# Nanobody mutations against a Clostridium antitoxin Xre-like helix-turn-helix domain-containing protein

Target sequence: MKNDPVKQGRVFGEYEKLCGVRQGSAGKISLERQNVAPTQEQMAKGLGVDVRTLQRLKQLQTLSPDLQELISDGTVKYTTALSVWSKLSQEEQSKLIEDLGRDKIKSLTQKATEEYIQLYTNI

Starting nanobody (the binder), numbered sequentially: EVQLVESGGGLVQTGDSLRLSCAASGSSGPMGVSAWFRQAPGKQRELVARVLADGSTDYADFAKVRFTISRDTAKQTVYLQMSSLRPEDTAVYYCAVVIGSTMYWGQGTQVTVSS

Computed backbone of the complex, before any changes:
């Protein structure tokens, strides 16, 4: 997987489900091998990234599929997505993308993006 | 150049009604998402109501019963009908409208509700 944070995040999400890390508790009895279940540090090492990168990839999976596509193709920087677009629900993200279109979104500064976000913020 | 002109604000008493208008001029583009925000002294600006491009509407909890947003796309105007006004509704009310793909903000209209 090349330098596509959205695809890396999808691989991480599948790995979490298989290993039970997403449940978050080391104390659950259904995870008899909780001492074998990877910590965030162990999972990051297995994926070849640091823990901070792993957390970022995990956050990207909470974004709408539409926004993830714009991050993958470079239209939206992932830092802008995580700091600004994440204030919207996935439905609101998709609606903003539908209303503005790729070219308009690509042209926006972060400050301008924040004004559109304010208009679409969930009540 | 598009300009949004808010009107309809003023000083009223508790229980009164007001209708705010926000008219866009200088543009022939279709109206998209439209909204009213308000900002009371010392508080952050908050969404009051919005109407989406497909015509569906959303309201803040405080507005759901007493306020109605509507629009007239032929006149490029957005309205906020406010009923049963209370002193806590005192604020500057701002409209925001997306026309084409560009968002515009009005300069605000003052609403003051006396007890």
């Amino acid at each position: 997987m090349k330098n596509d944070p959205v695809k890396q995040g999808r691989v991480f999400g599948e790995y979490e489900k298989l290993c039970g890390v997403r449940q978050g508790s080391a104390g659950k009895i259904s995870l008899e091998r909780q001492n074998v279940a990877p910590t965030q540090e162990q999972m990051a090492k297995g994926l070849g990234v640091d823990v901070r990168t792993l957390q970022r990839l995990k956050q990207l999976q909470t974004l709408s599929p539409d926004l993830q596509e714009l991050i993958s193709d470079g239209t939206v920087k992932y830092t802008t997505a995580l700091s600004v677009w994440s204030k919207l629900s996935q439905e609101e993200q998709s609606k903003l993308i539908e209303d503005l279109g790729r070219d308009k979104i690509k042209s926006l500064t972060q400050k301008a993006t924040e004004e559109y976000i304010q208009l679409y913020t969930n009540i | 150049e598009v300009q949004l002109v808010e009107s309809g604000g003023g000083l009223v008493q508790t229980g009164d009604s007001l209708r705010l208008s926000c008219a866009a001029s200088g543009s022939s583009g279709p109206m998209g998402v439209s909204a009213w925000f308000r900002q009371a002294p010392g508080k952050q600006r908050e969404l009051v109501a919005r109407v989406l491009a497909d015509g569906s509407t959303d309201y803040a909890d405080f507005a759901k019963v007493r306020f109605t947003i509507s629009r007239d796309t032929a006149k490029q105007t957005v309205y906020l009908q406010m009923s049963s006004l209370r002193p806590e509704d005192t604020a500057v009310y701002y409209c925001a409208v997306v026309i084409g793909s560009t968002m515009y903000w009005g300069q605000g209209t003052q609403v003051t509700v006396s007890s």

All structures and binding effects here are model predictions, and experiments might show otherwise.

## Step 1: Val33Leu, Ala35Glu and Thr102Arg

The binder received Val33Leu and Ala35Glu in CDR1 and Thr102Arg in CDR3. The starting design could not be placed reliably on the target, so its contacts were unknown. The variant was predicted to perform worse than this running best. It also lacked a dependable placement, leaving the decline unexplained.

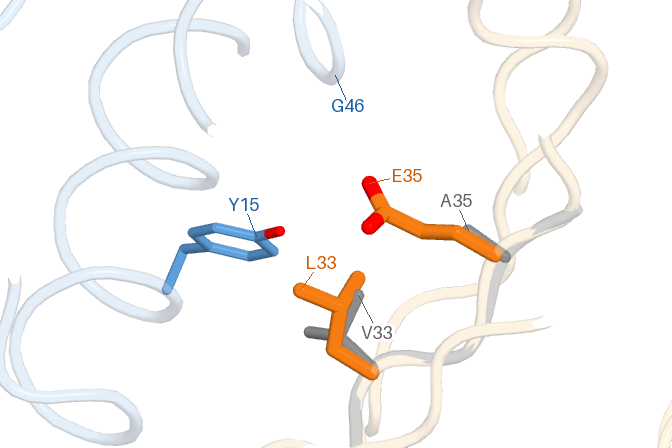
Val33Leu and Ala35Glu near target Tyr15 and Gly46, with the old binder laid onto the new pose (old side chains gray, new orange, target residues blue). These views use one predicted model apiece and draw its polar contacts as dashes; a bond that most other predictions lack is treated as absent in the text.

## Step 2: Asp54Gln and Asp58Glu

Asp54Gln removed a charge from the binder's CDR2, and Asp58Glu lengthened an acidic side chain there. Neither aspartate had known contacts. The variant was a weaker predicted binder than the running best, and its position remained too uncertain to suggest why.

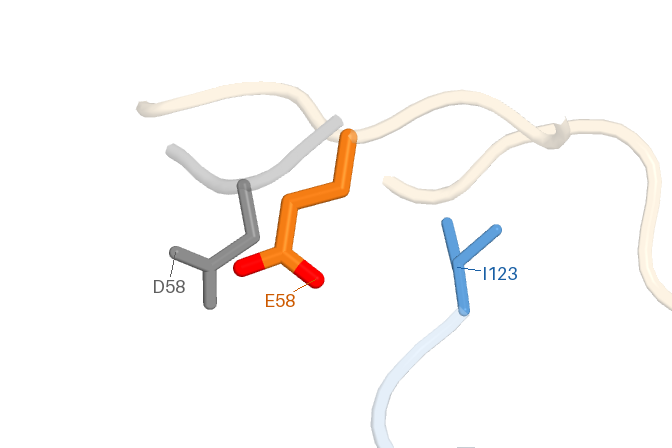
Asp58Glu near target Ile123.

## Step 3: Val98Thr and Ser101Gly

In the binder's CDR3, Val98Thr added a hydroxyl and Ser101Gly removed a side chain, both at sites without established partners. With these mutations, modelled binding weakened. No trustworthy interface emerged to explain it.

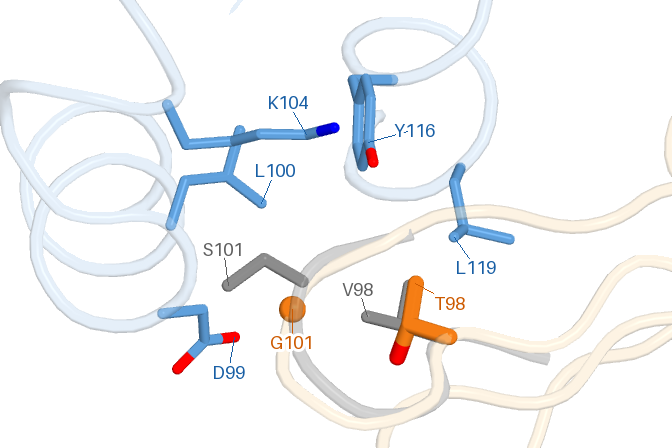
Ser101Gly and Val98Thr with target Asp99, Leu100, Lys104, Tyr116 and Leu119.

## Step 4: Met103Val

The binder's flexible CDR3 Met103, whose contacts were unknown, became a short, β-branched valine. Against the target, the variant was computed to perform worse than the running best. Its binding geometry stayed unresolved.

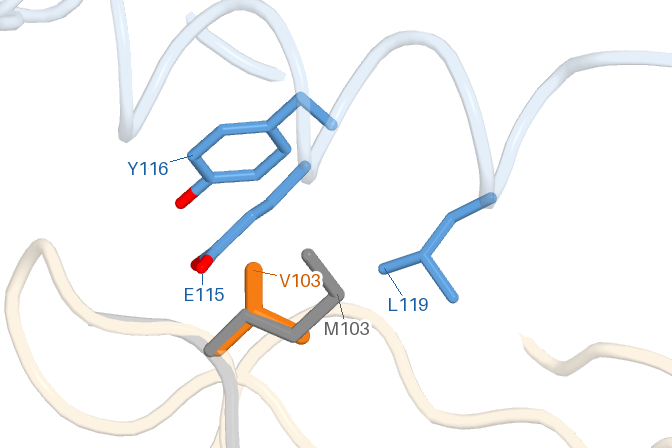
Met103Val with target Glu115, Tyr116 and Leu119, the old binder laid onto the new pose.

## Step 5: Ser101Trp and Met103Tyr

Ser101Trp and Met103Tyr put large aromatic rings at two binder CDR3 positions with no assigned contacts. The variant was expected to be a weaker binder than the running best. The added bulk brought no settled interface.

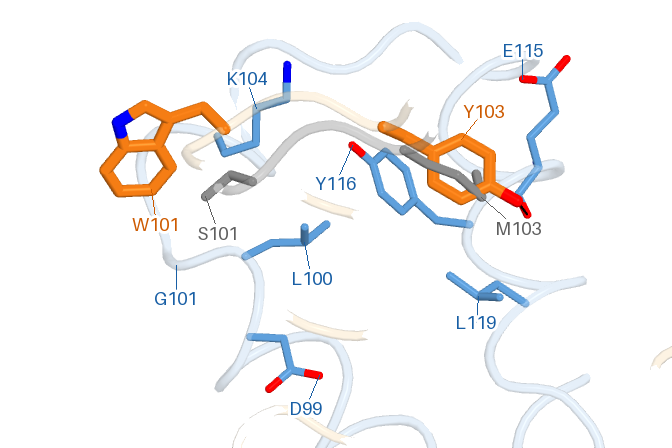
Ser101Trp and Met103Tyr with target Asp99, Leu100, Gly101, Lys104, Glu115, Tyr116 and Leu119.

## Step 6: Ala35Ile and Tyr59Arg

Ala35Ile enlarged a binder CDR1 side chain, and Tyr59Arg added a positive charge to CDR2. Neither original residue had a known partner. Predicted binding weakened, again without contacts reliable enough to interpret.

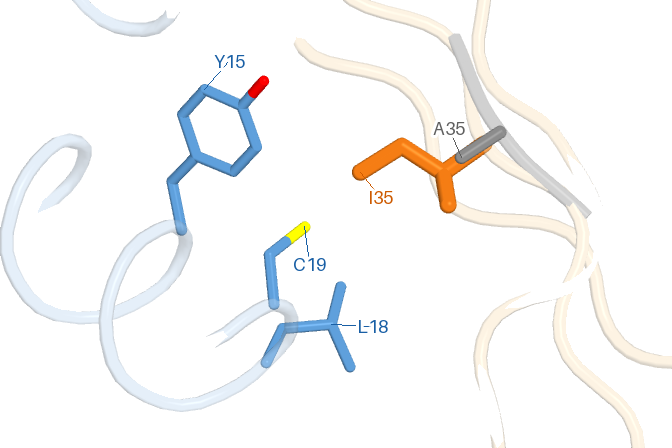
Ala35Ile with target Tyr15, Leu18 and Cys19, the old binder laid onto the new pose.

## Step 7: Val33Ile and Ala96Trp

Val33Ile in CDR1 and Ala96Trp at the base of CDR3 added hydrophobic bulk at binder sites with undefined contacts. The variant performed worse than the running best in the prediction. It could not be located firmly on the target, and the starting design was retained.

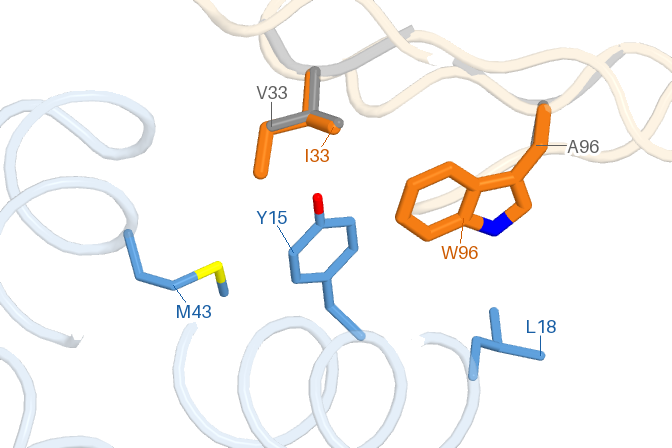
Val33Ile and Ala96Trp with target Tyr15, Leu18 and Met43, the old binder laid onto the new pose.

## Step 8: Ser56Thr and Met103Leu

The binder received Ser56Thr in CDR2 and Met103Leu in CDR3, where the original contacts were likewise unknown. The variant was a stronger predicted binder and became the running best.

A defined interface now appeared. Leu103 rested against target Glu115, Tyr116 and Leu119, and its backbone hydrogen-bonded to Tyr116, while Thr56 had no persistent partner. Leucine may fit this helical surface better than the methionine, valine or tyrosine tried earlier, although the two mutations were not separated.

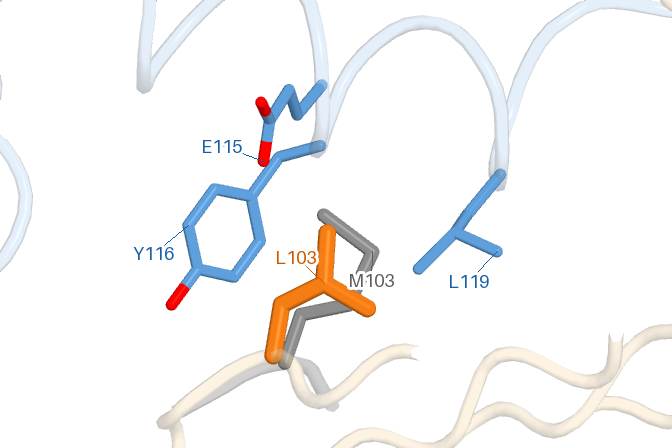
Met103Leu with target Glu115, Tyr116 and Leu119.

## Step 9: Ala53Gly

The binder's CDR2 Ala53, which had no consistent target contact, lost its methyl group. Modelled binding weakened sharply, and the placement became unreliable. No direct contact explained this, though glycine may have loosened the loop in this particular sequence.

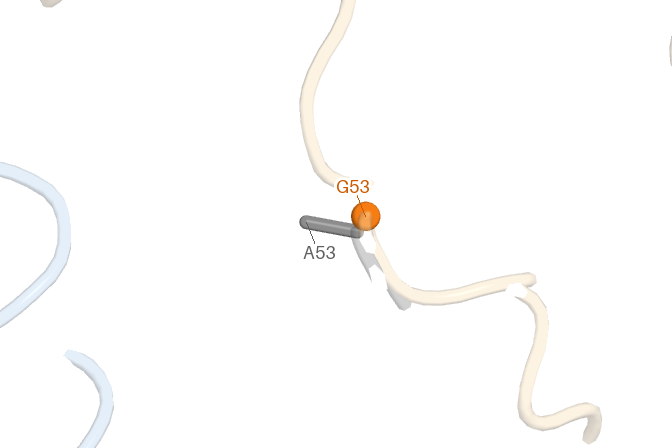
Ala53Gly, with the variant laid onto the earlier design's pose and no target residue close enough to draw.

## Step 10: Thr102Ala

The binder's CDR3 Thr102, which hydrogen-bonded to target Lys104, became alanine. The variant was predicted to perform far worse than the running best and no longer had a defined position. Alanine lacks a hydroxyl to accept a hydrogen bond from lysine, a likely cause of the loss.

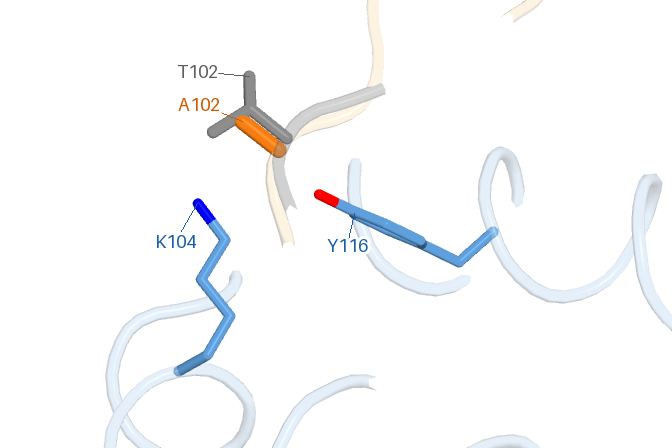
Thr102Ala with target Lys104 and Tyr116.

## Step 11: Val33Ile, Val98Tyr and Thr102Gly

The binder received Val33Ile, Val98Tyr and Thr102Gly. Val33 had lain against target Tyr120, Val98 had grazed Tyr116 and Leu119, and Thr102 had bonded to Lys104. The variant was a much weaker predicted binder than the running best, with no dependable interface. Losing the threonine could have sufficed, as in step 10, but the larger residues may also have caused crowding.

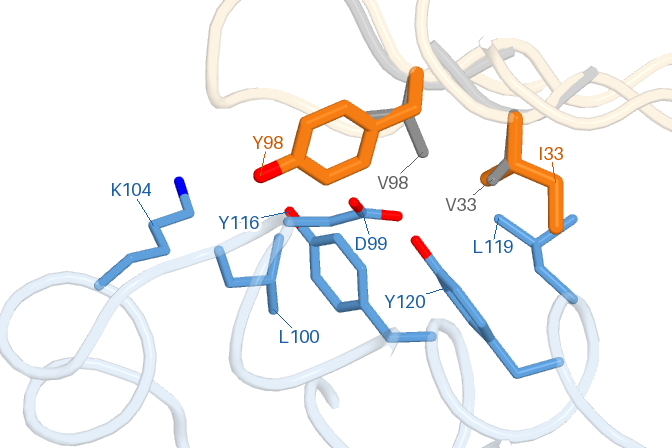
Val33Ile and Val98Tyr with target Asp99, Leu100, Lys104, Tyr116, Leu119 and Tyr120, the variant laid onto the earlier design's pose.

## Step 12: Arg50Leu, Leu52Thr and Ser101Tyr

This step combined Arg50Leu and Leu52Thr in the binder's CDR2 with Ser101Tyr in CDR3. Arg50 had hydrogen-bonded to the backbone of target Leu119, Tyr120 and Thr121 and leaned on Tyr120. Leu52 had touched target Lys95, and the Ser101 backbone had bonded to target Tyr116.

Computed binding weakened greatly, and the placement was lost. Leucine cannot donate arginine's hydrogen bonds to the carbonyls at a helix end, a plausible cause, though the other mutations may have contributed.

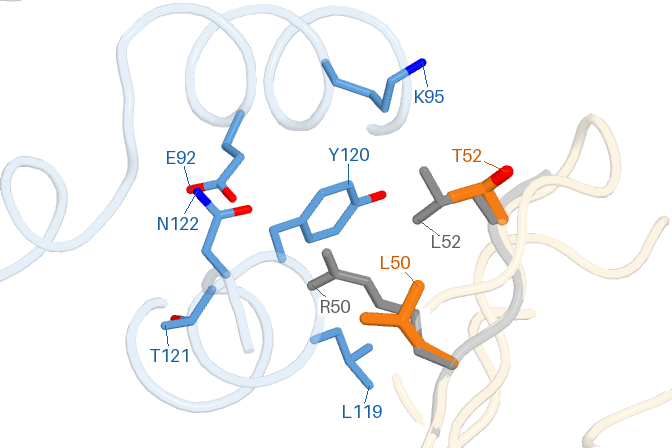
Arg50Leu and Leu52Thr with target Glu92, Lys95, Leu119, Tyr120, Thr121 and Asn122, the variant laid onto the earlier design's pose.

## Step 13: Thr57Ile, Asp58Asn and Ser101Ala

The binder received Thr57Ile, Asp58Asn and Ser101Ala. Thr57 had no lasting contact, Asp58 lay against target Ile123, and Ser101 made its backbone bond to target Tyr116. The variant was predicted to outperform the running best and replaced it.

Ile57 remained unengaged, and Asn58 still met Ile123. Ala101 kept the backbone bond and added packing against target Leu100 and Lys104. A methyl group may suit this nonpolar spot, and a neutral amide may sit more easily beside isoleucine, but neither effect was isolated.

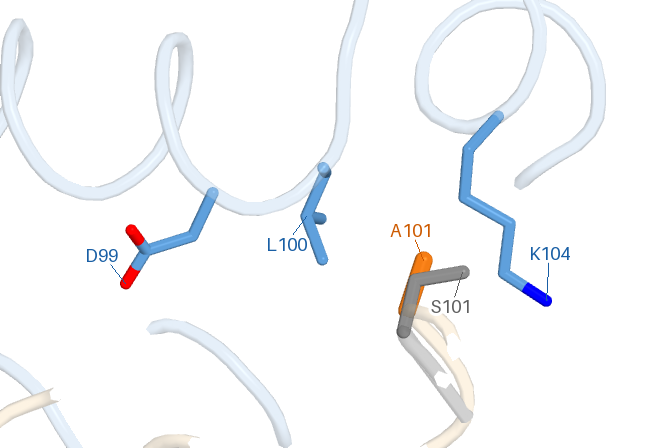
Ser101Ala with target Asp99, Leu100 and Lys104.

## Step 14: Met31Ile, Ala53Gly and Gly100Asp

Met31Ile, Ala53Gly and Gly100Asp altered one position in each binder CDR. Met31 and Gly100 had no regular partners, while Ala53 by now brushed target Asp99. The variant was a stronger modelled binder and became the running best.

Ile31 and Asp100 made no lasting contacts, but the Gly53 backbone hydrogen-bonded to target Asp99. Binder Val33 shifted from target Tyr120 to Asp99, and binder Thr56 gained a hydrogen bond to target Lys95. Glycine may have let CDR2 approach more closely. Given step 9, any such benefit apparently depended on the other mutations made here or in step 13.

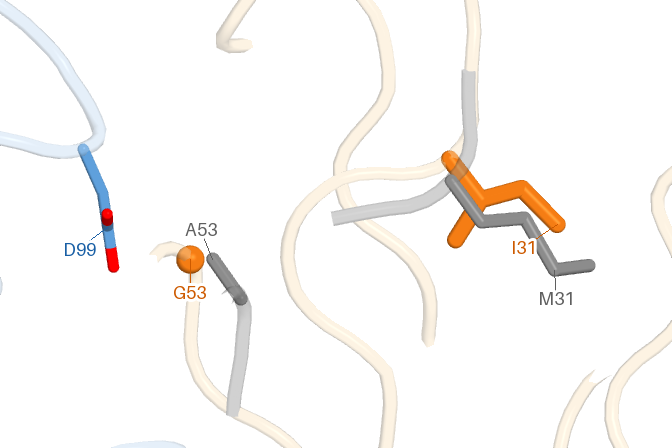
Ala53Gly and Met31Ile with target Asp99.

## Step 15: Gly53Gln and Thr102Leu

Gly53Gln and Thr102Leu replaced the binder residues that hydrogen-bonded to target Asp99 and Lys104, respectively. Predicted binding weakened severely, and no reliable interface remained. Leucine lacks threonine's hydroxyl, and glutamine may have obstructed the approach to Asp99. Either could account for the result.

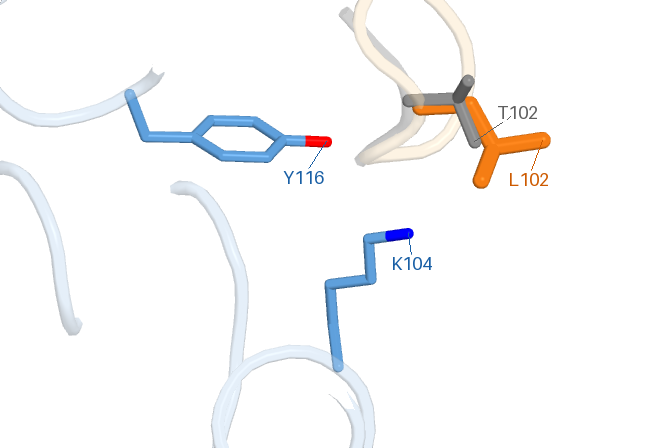
Thr102Leu with target Lys104 and Tyr116.

## Step 16: Tyr59Phe and Leu103Ile

The binder received Tyr59Phe and Leu103Ile. Tyr59 had only skimmed target Ile123, whereas Leu103 lay across Glu115, Tyr116 and Leu119 and bonded to Tyr116 through its backbone. The variant was computed to perform far worse than the running best, and its placement became uncertain. Branching next to the backbone, as with valine in step 4, may fit poorly at position 103, although Tyr59Phe could not be excluded as a cause.

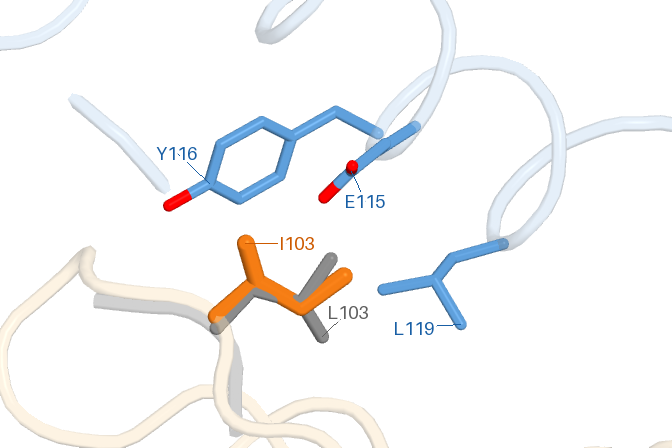
Leu103Ile with target Glu115, Tyr116 and Leu119.

## Step 17: Gly32Ser

The binder's CDR1 Gly32, which had no stable target contact, became serine. The variant was a stronger predicted binder and was carried forward as the running best. Ser32 had no persistent partner either, so contacts did not explain the gain. Serine may have restrained the loop beside binder Val33.

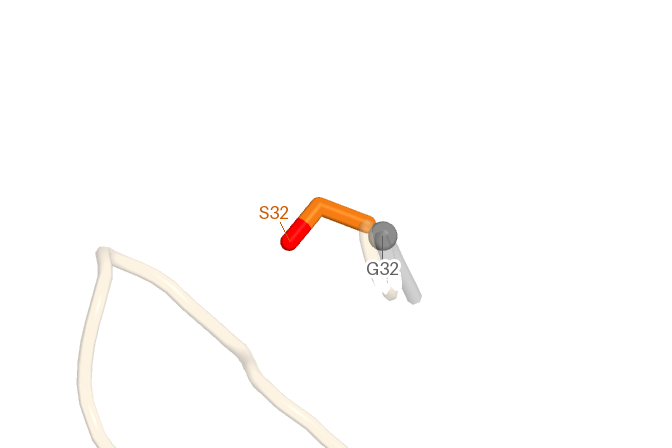
Gly32Ser, with no target residue close enough to draw.

## Step 18: Gly53Leu

The binder's Gly53, whose backbone bonded to target Asp99, became leucine. Modelled binding weakened greatly. Leu53 pressed against Asp99 without the hydrogen bond, and binder Val33 and Thr56 lost their respective contacts with target Asp99 and Lys95. A bulky hydrophobic group beside the carboxylate probably held CDR2 away.

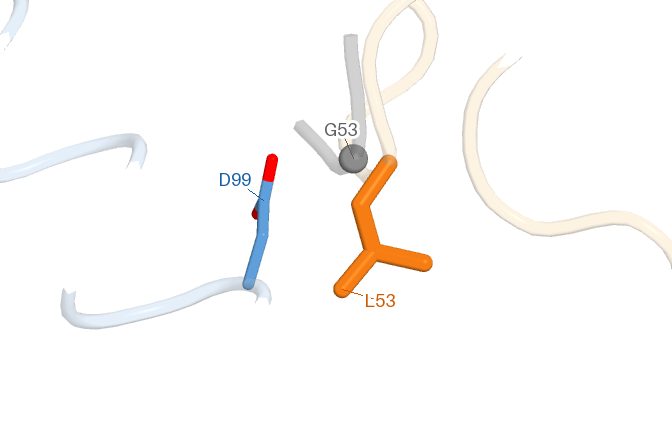
Gly53Leu with target Asp99.

## The best design overall

The step 17 design was the best, with a confidently modelled interface and far better predicted binding than the start. It carried Met31Ile, Gly32Ser, Ala53Gly, Ser56Thr, Thr57Ile, Asp58Asn, Gly100Asp, Ser101Ala and Met103Leu.

Final sequence: EVQLVESGGGLVQTGDSLRLSCAASGSSGPISVSAWFRQAPGKQRELVARVLGDGTINYADFAKVRFTISRDTAKQTVYLQMSSLRPEDTAVYYCAVVIDATLYWGQGTQVTVSS

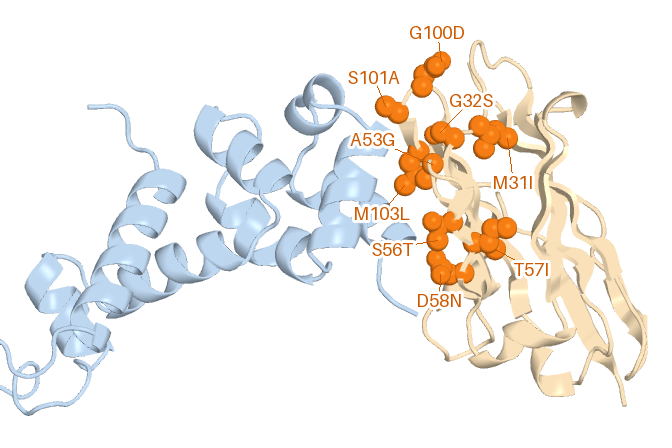
The whole final complex, with the target pale blue, the binder pale orange and side chains that differ from the start as orange spheres.

## What the target wants from a binder

The predictions favored a CDR3 with a small nonpolar Ala101 against target Leu100 and Lys104, a hydroxyl-bearing Thr102 for Lys104, and Leu103 across target Glu115, Tyr116 and Leu119. The backbone at binder positions 101 and 103 bonded to Tyr116.

In CDR2, they favored the hydrogen-bond donor Arg50 for the backbone of target residues 119–121 and, in the later sequences, Gly53 beside target Asp99. Binder Asp54 formed a salt bridge and Thr56 a hydrogen bond with target Lys95, while binder Leu52 and Asn58 met target Tyr120 and Ile123, respectively. In CDR1, Val33 touched target Asp99 and Leu119, and serine was preferred to glycine at position 32.

The binder's framework also took part, though it was never varied. Phe37 covered target Gln118 and Leu119, and Leu47 met target Ile123. Arg45 and Trp105 hydrogen-bonded to target Gln118 and Glu115, respectively.

The predictions most clearly disfavored losing the hydroxyl at binder position 102 and adding bulk at 53. Less certainly, since other mutations or an unplaced design clouded the evidence, they argued against removing Arg50, aromatic rings at 101 and β-branched residues at 103.